Shaping a nanobody to a DRBM domain-containing protein

The site on this DRBM domain-containing protein from leotiomyceta poses a problem of mixed chemistry. Aromatic rings that invite nonpolar packing lie among acidic and basic side chains, which are costly to bury without a partner. A binder has to cover the rings while accommodating the charges. All structures and binding outcomes here come from a structure prediction model, and none has been measured in an assay.

The target sequence is: MATKSHNTWQEELAAECRKLRIPTPAFNIVSDRRGGRTAWSATVTIQGQNLAARYWYDGQYLNNAKEDVAEVACTRLRSPSIASSRPQGAQGGNGGGWGR

The starting nanobody sequence is: QVQLVESGGGSVQPGESLRLSCQASGRLSIFKLVAWYRQAPGKQRELVARINSEGGSLYGDSAWGRFTISRDNTRNTVYLQMTSLNVEDTAVYYCNGSTGYTTRDTDAIDYWGRGTQVTVSS

Predicted structure:
Amino acid sequence: MATKSHNTWQEELAAECRKLRIPTPAFNIVSDRRGGRTAWSATVTIQGQNLAARYWYDGQYLNNAKEDVAEVACTRLRSPSIASSRPQGAQGGNGGGWGR
Amino acid sequence: QVQLVESGGGSVQPGESLRLSCQASGRLSIFKLVAWYRQAPGKQRELVARINSEGGSLYGDSAWGRFTISRDNTRNTVYLQMTSLNVEDTAVYYCNGSTGYTTRDTDAIDYWGRGTQVTVSS
Repeated sequence: MATKSHNTWQEELAAECRKLRIPTPAFNIVSDRRGGRTAWSATVTIQGQNLAARYWYDGQYLNNAKEDVAEVACTRLRSPSIASSRPQGAQGGNGGGWGR
Repeated sequence: QVQLVESGGGSVQPGESLRLSCQASGRLSIFKLVAWYRQAPGKQRELVARINSEGGSLYGDSAWGRFTISRDNTRNTVYLQMTSLNVEDTAVYYCNGSTGYTTRDTDAIDYWGRGTQVTVSS
């Protein structure tokens, strides 16, 4: 099977989750109806944080909502403030990351 | 070489409607993505709506339900129908056309209009 020249954001998110040893999250599809029109978006929960896609999509392009929130999630996981944290509960005495 | 020219801006009262047009000087079909962005004074430019070459669309949260983006390739024009306008919609609205399918496409060429002012005041 030929591979793409770019991974999807969903593939990138799965890879980041494996690297960080956290479960690959499930996507939740949400809808909103205004003025007889329906649009779709998506959320994902990672490490207790619920992350939302940035935009509302035509229902025919539902996969794009998943791509949107996967990008948001990857960006969050790659952030220096999140990515630089020690693993929770793995090592370290109290007071190392706590004490305020 | 393609130019994008916005029109239809103006001053309106809250609750009123406006229709913006973005006309391409060449074939609109070279654009895989066409978007409306807006920028209010002192704020960052934000995406309002985007439409692809197949007619699929997306909207920012503040626009969803009030604004509709549409594309007419025979007139080489993309429209933004705005309803229920409020003062927070006051901004310069820019048309953007991209030859790429995604914002990650490094070979894509982006074209920008000069913008059209929308002012909503009571």

Residues are numbered sequentially along each chain, without an antibody numbering scheme. At the outset, the binder's CDR2 lies along a target loop. Binder S57 and Y59 make backbone hydrogen bonds with target D58 and W56, respectively, and binder L58 packs against target Y55 and Y57. In the framework, L47 rests on target Y55, D61 hydrogen-bonds to target W56, and W64 nestles among target R34, R37, T38, A39 and W56. From CDR3, R104 reaches target N7 and W9. Every mutation is in the binder, and each mutant is compared with the baseline, the best design so far.

The first mutant combines G55R and Y59S, and is predicted to diminish binding sharply. In the baseline, binder G55 grazes target Y61, while Y59 hydrogen-bonds to target R37 as well as pairing with W56. The model cannot place the mutant reliably. Serine may be too short to reach R37, or arginine may crowd the CDR2 turn, but the two effects cannot be separated.

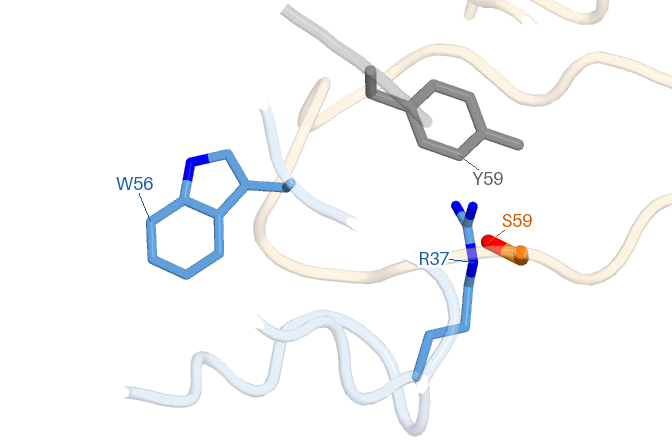
Y59S laid onto the baseline pose near target R37 and W56, with the old side chain gray, the new one orange and target residues blue. Each close-up shows one of several predicted models, with close polar atoms joined by dashes; the text counts only contacts that most of the models share.

With L58W and R104K, computed binding is essentially unchanged. Binder W58 packs on target Y55 and Y57, as leucine does. K104 keeps the contact with target W9 and the hydrogen bond to the N7 backbone, adding packing on H6 and a salt bridge with E12. The pose shifts, and binder N52 gains a hydrogen bond to target Y61. These extra contacts bring no net gain, and the baseline stands.

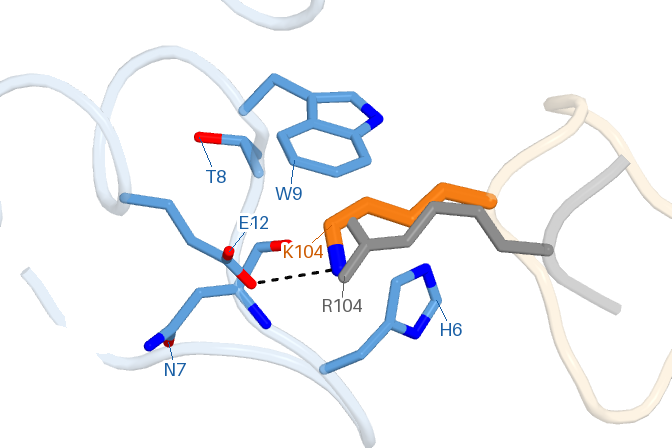
R104K with target H6, N7, T8, W9 and E12.

L58P alone makes the nanobody far less likely to bind, by the model. Leucine's packing on target Y55 and Y57 gives way to an uncertain placement. Proline restricts the backbone, and in this sequence it may disturb the neighbouring residues that pair with the target loop.

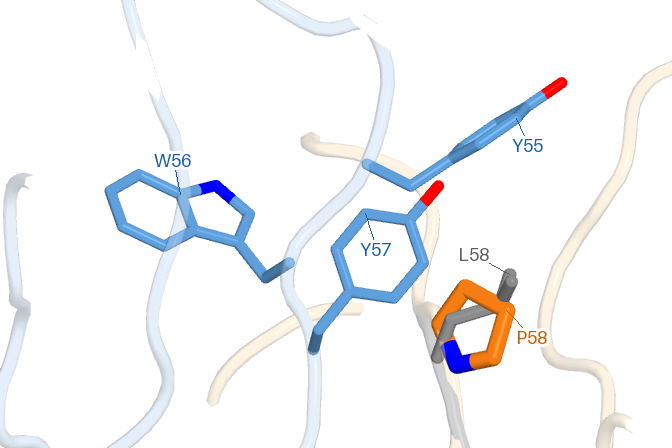
L58P laid onto the baseline pose beside target Y55, W56 and Y57.

Y59P is predicted to weaken binding greatly. No dependable arrangement of the complex emerges. Proline has neither a hydroxyl to offer target R37 nor a backbone NH, so it plausibly undermines the pairing with target W56 too.

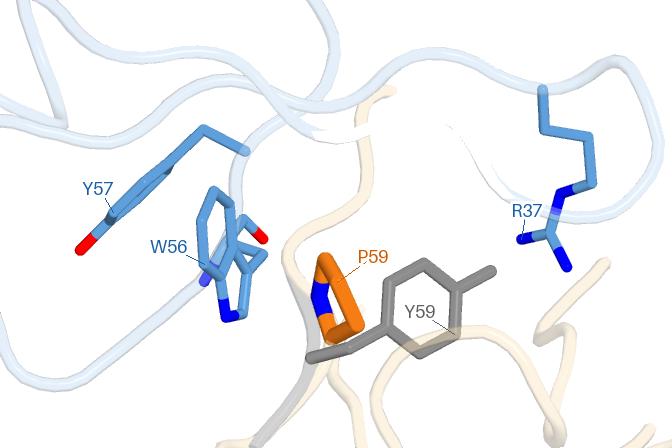
Y59P laid onto the baseline pose beside target R37, W56 and Y57.

When G56E is paired with L58Y, the modelled interaction gets much weaker. The original glycine brushes target Y61 and the leucine lies on target Y55 and Y57, but the mutant's position is unresolved. Since tryptophan is accommodated at 58 alongside R104K, bulk there seems a less likely cause than the loss of glycine.

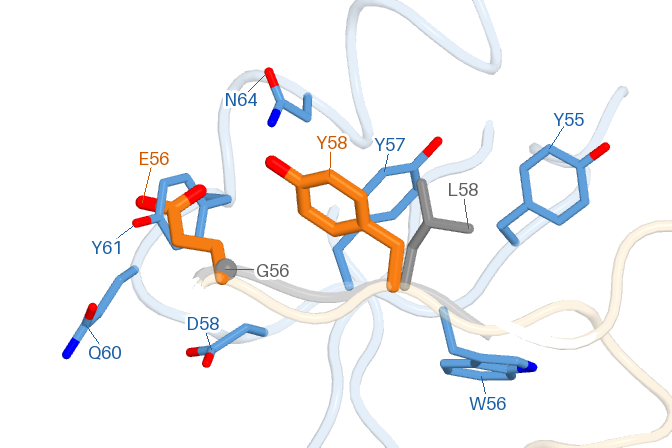
L58Y and G56E laid onto the baseline pose near target Y55, Y57 and Y61.

N52D with T103G brings computed binding down. Binder residue 52 trades a slight contact with target Y61 for one with N64, and G103 just reaches target W9, where threonine has no steady partner. The pose moves, and binder R104 loses its hydrogen bond to the target N7 backbone. That loss may account for the decline, though it cannot be assigned to either mutation.

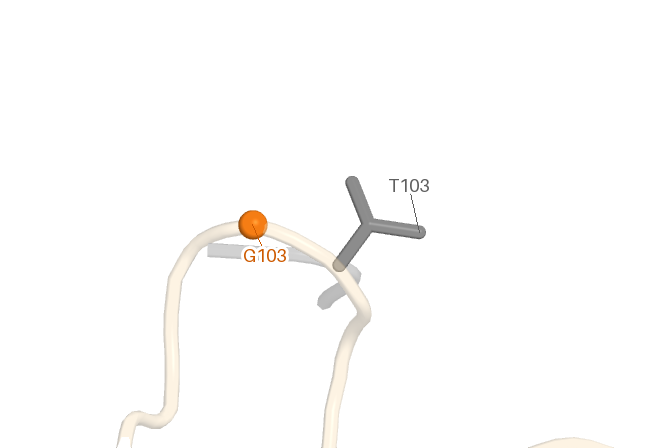
T103G, with the old binder laid onto the new pose and no target residue close enough to draw.

G56F together with L58I is predicted to diminish binding severely. The model finds no clear docking for this mutant. A large ring replaces the glycine beside target Y61, and a side chain branched close to the backbone replaces the leucine on target Y55 and Y57. Either could distort CDR2.

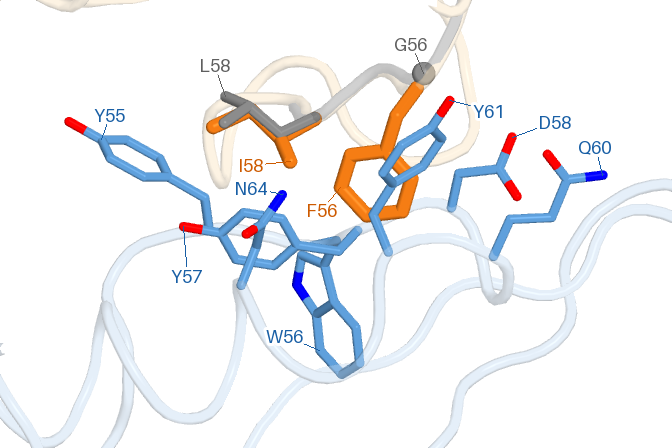
L58I and G56F laid onto the baseline pose near target Y55, Y57 and Y61.

The combination of E54D and L58P is predicted to strengthen binding. Binder E54 only skims target Y61, whereas D54 packs on it, makes a hydrogen bond with it through the backbone, and hydrogen-bonds to target N64. P58 retains the packing on target Y55 and Y57. As the pose shifts, binder Y59 loses its hydrogen bond to target R37, and binder W64 its bond to target D32.

Because L58P alone fares badly, E54D makes the difference in the proline background. Aspartate is one methylene shorter than glutamate, which may let the turn sit closer to the target. Whether proline itself helps remains unknown. Both mutations enter the baseline.

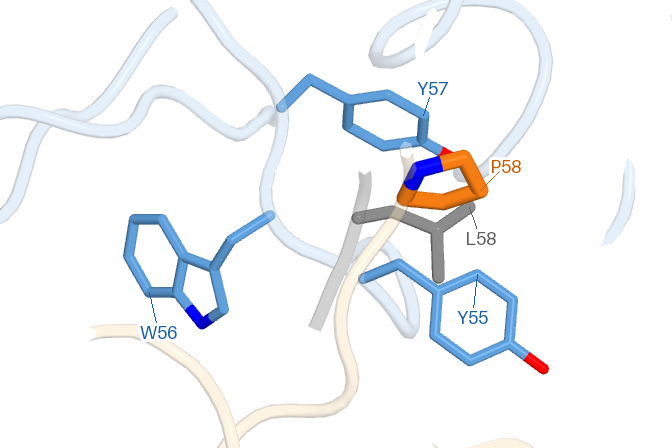
L58P with target Y55, W56 and Y57.

With P58F and R104H, computed binding falls steeply. In the current baseline, P58 lies on the target's tyrosines, and R104 packs on target H6 and W9, bonds to the N7 backbone and forms a salt bridge with E12. The mutant has no trustworthy placement. Histidine is shorter than arginine and mostly uncharged, and phenylalanine may not suit the shifted pose, so either could be responsible.

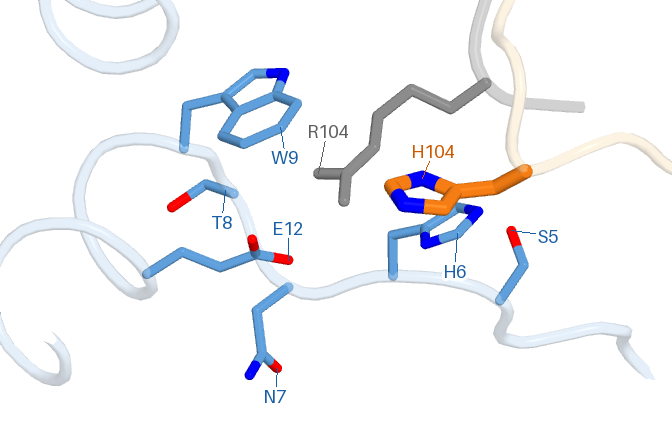
R104H laid onto the baseline pose near target H6, N7, W9 and E12.

S57T is predicted to boost binding. Serine and threonine both make only marginal contact with target W56, so the contacts do not explain the gain. The pose does shift, and threonine's preference for an extended backbone may help organize this stretch. T57 is carried forward.

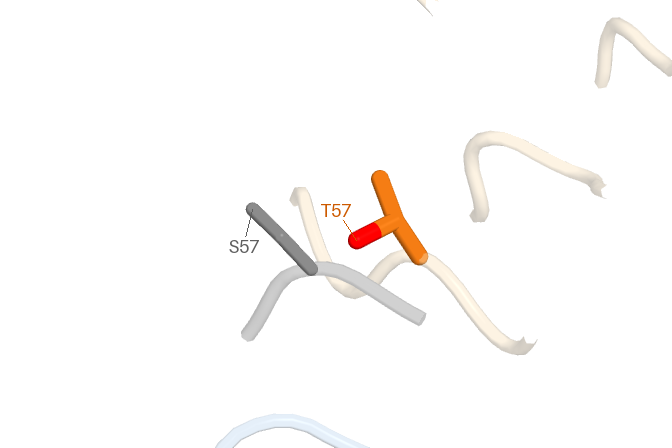
S57T, with no target residue close enough to draw.

G56F on its own makes the modelled interaction far weaker. The light touch of glycine on target Y61 is replaced by a complex that the model cannot settle. This isolates a mutation seen earlier with L58I and also fits the G56E result. Position 56 probably needs glycine's small size or backbone freedom.

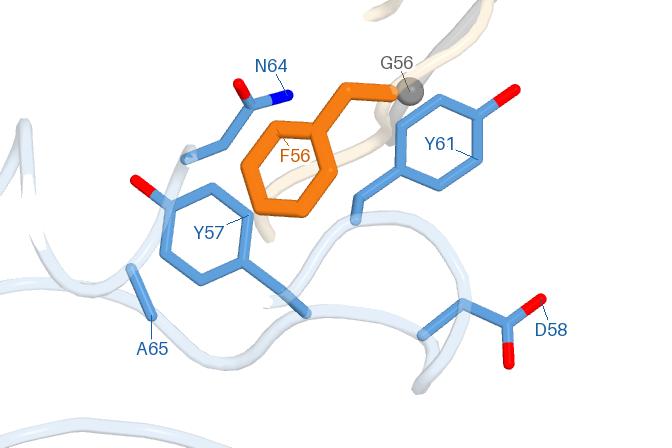
G56F laid onto the baseline pose near target Y57, D58, Y61 and N64.

In CDR1, L33E sends computed binding down by a large margin. Leucine lightly touches target R100, but glutamate makes no lasting target contact, despite the opposite charges. The pose shifts, binder D54 loses its packing on target Y61 and its bond to N64, and binder R104 loses its bond to the target N7 backbone. Leucine may therefore support the surrounding binding loops.

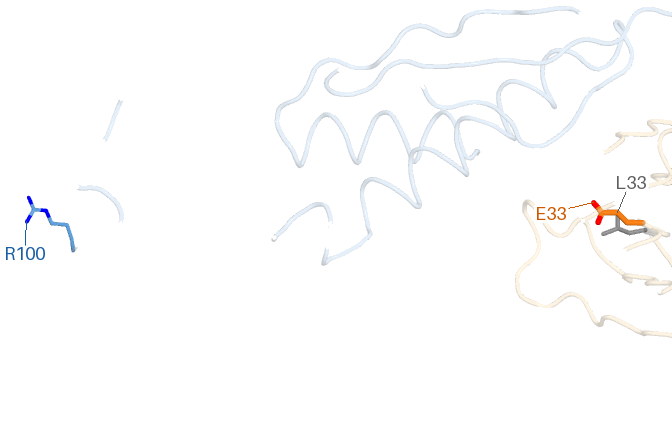
L33E with target R100.

The triple mutant L33Y, Y59F and D105H is much less likely to bind, by the model. Binder residues 33 and 105 lose their faint contacts with target R100, while F59 preserves the backbone pairing with target W56. Binder R104 no longer packs on target H6 or forms its salt bridge with E12. This suggests a disturbed CDR3, without identifying the mutation responsible.

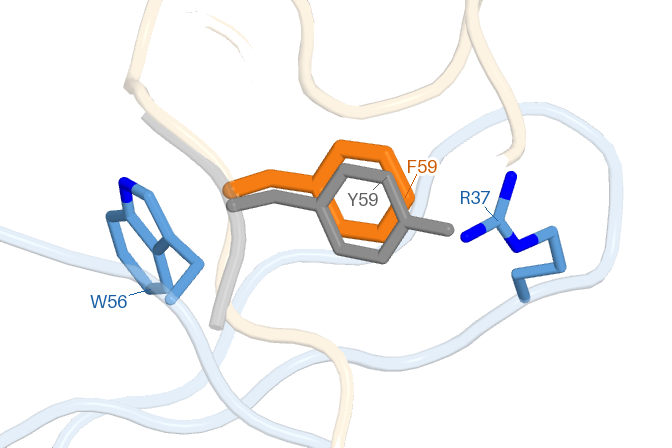
Y59F with target R37 and W56.

D54E, G100I and R104M together are predicted to weaken binding drastically. The model loses any definite pose. Glutamate undoes the shortening that brings binder residue 54 against target Y61 and N64, isoleucine adds bulk where glycine grazes target R100, and methionine cannot form a salt bridge with target E12. Their individual costs are unknown.

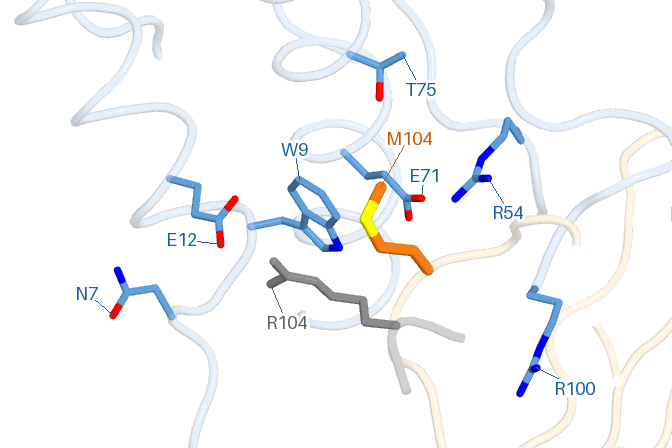
R104M laid onto the baseline pose near target N7, W9 and E12.

D54W causes a large drop in computed binding. The mutant cannot be docked with confidence. Although tryptophan could in principle stack on target Y61, it lacks the compact carboxylate that suits target N64. As with glutamate, a longer side chain seems to fit this spot poorly.

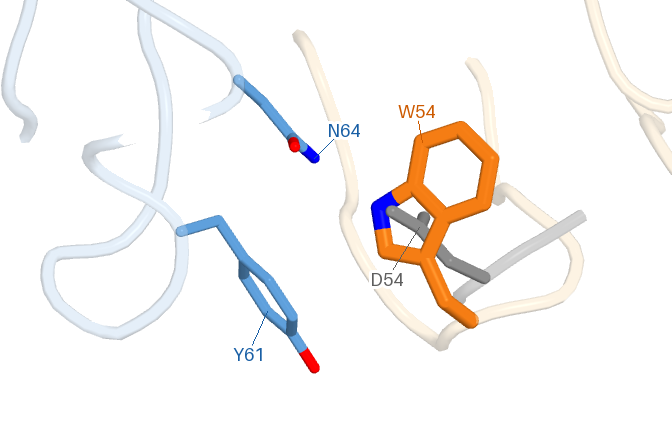
D54W with target Y61 and N64.

With R50F and Y59H, the modelled interaction becomes much weaker. Baseline R50 brushes target Y55 and Y59 pairs with target W56, but the mutant's orientation is uncertain. Histidine can still make backbone hydrogen bonds, so the cause may lie in side-chain packing or the lost positive charge.

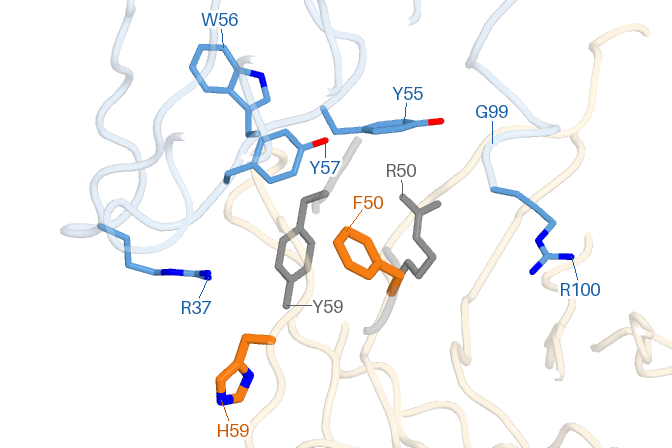
Y59H and R50F laid onto the baseline pose near target R37, Y55, W56 and R100.

G55D is predicted to diminish binding. Where glycine only grazes target Y61, aspartate packs on target Y57 and N64. However, the pose shifts, and binder D54 loses its packing on Y61 and its hydrogen bond to N64. The new side chain appears to gain contacts at its neighbour's expense.

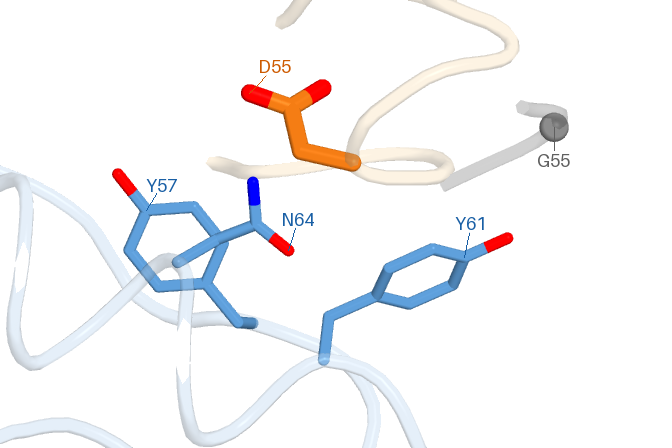
G55D near target Y57, Y61 and N64, with the old binder laid onto the new pose.

For N52D, Y101D and R104P together, computed binding goes up. Binder D52 lightly touches target Y57 and N64, where asparagine touches only N64, and residue 101 has no steady partner before or after. P104 gives up arginine's hydrogen bond and salt bridge, and packs on target N7, T8, W9 and E12. Binder T102 gains a backbone hydrogen bond to target W9, while binder D61 comes near the like-charged target D32.

Proline may hold CDR3 in a shape that fits the start of the target helix, but no mutation here is isolated. N52D also appears in an earlier mutant with weaker predicted binding. All three are kept.

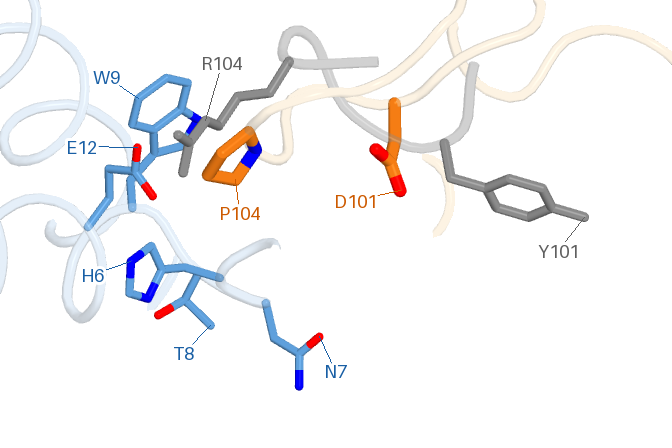
R104P and Y101D near target H6, N7, T8, W9 and E12, with the old binder laid onto the new pose.

This mutant is the best design overall, carrying N52D, E54D, S57T, L58P, Y101D and R104P. Its predicted binding is far stronger than that of the starting nanobody, and its interface is modelled with confidence.

The final sequence is: QVQLVESGGGSVQPGESLRLSCQASGRLSIFKLVAWYRQAPGKQRELVARIDSDGGTPYGDSAWGRFTISRDNTRNTVYLQMTSLNVEDTAVYYCNGSTGDTTPDTDAIDYWGRGTQVTVSS

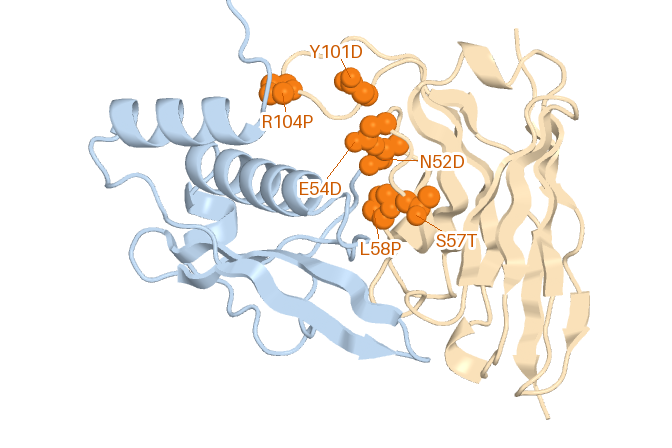
The final complex, with the target pale blue, the binder pale orange and side chains that differ from the start as orange spheres.

The predictions favor a binder that lies closely along the target's aromatic loop. They prefer a short aspartate at binder position 54 against target Y61 and N64, glycines at 55 and 56, and threonine at 57. Proline at 58 covers target Y55 and Y57 well when D54 accompanies it, and Y59 supplies backbone pairing with target W56. In CDR3, the favored combination has P104 packed around target W9 and T102 bonded to it, with no need for a salt bridge to E12.

The framework also carries the modelled interface, although these positions are never varied. Binder L47 packs on target Y55, D61 engages target R34 and W56, and the large ring of W64 lies against target R34, R37, T38, A39 and W56. Like charges remain between binder D61 and target D32, and between binder D105 and target E12. The predictions argue against larger side chains at binder positions 54 to 56, proline at 59, and replacing L33 with glutamate. They also discourage added contacts that pull D54 away from target Y61 and N64.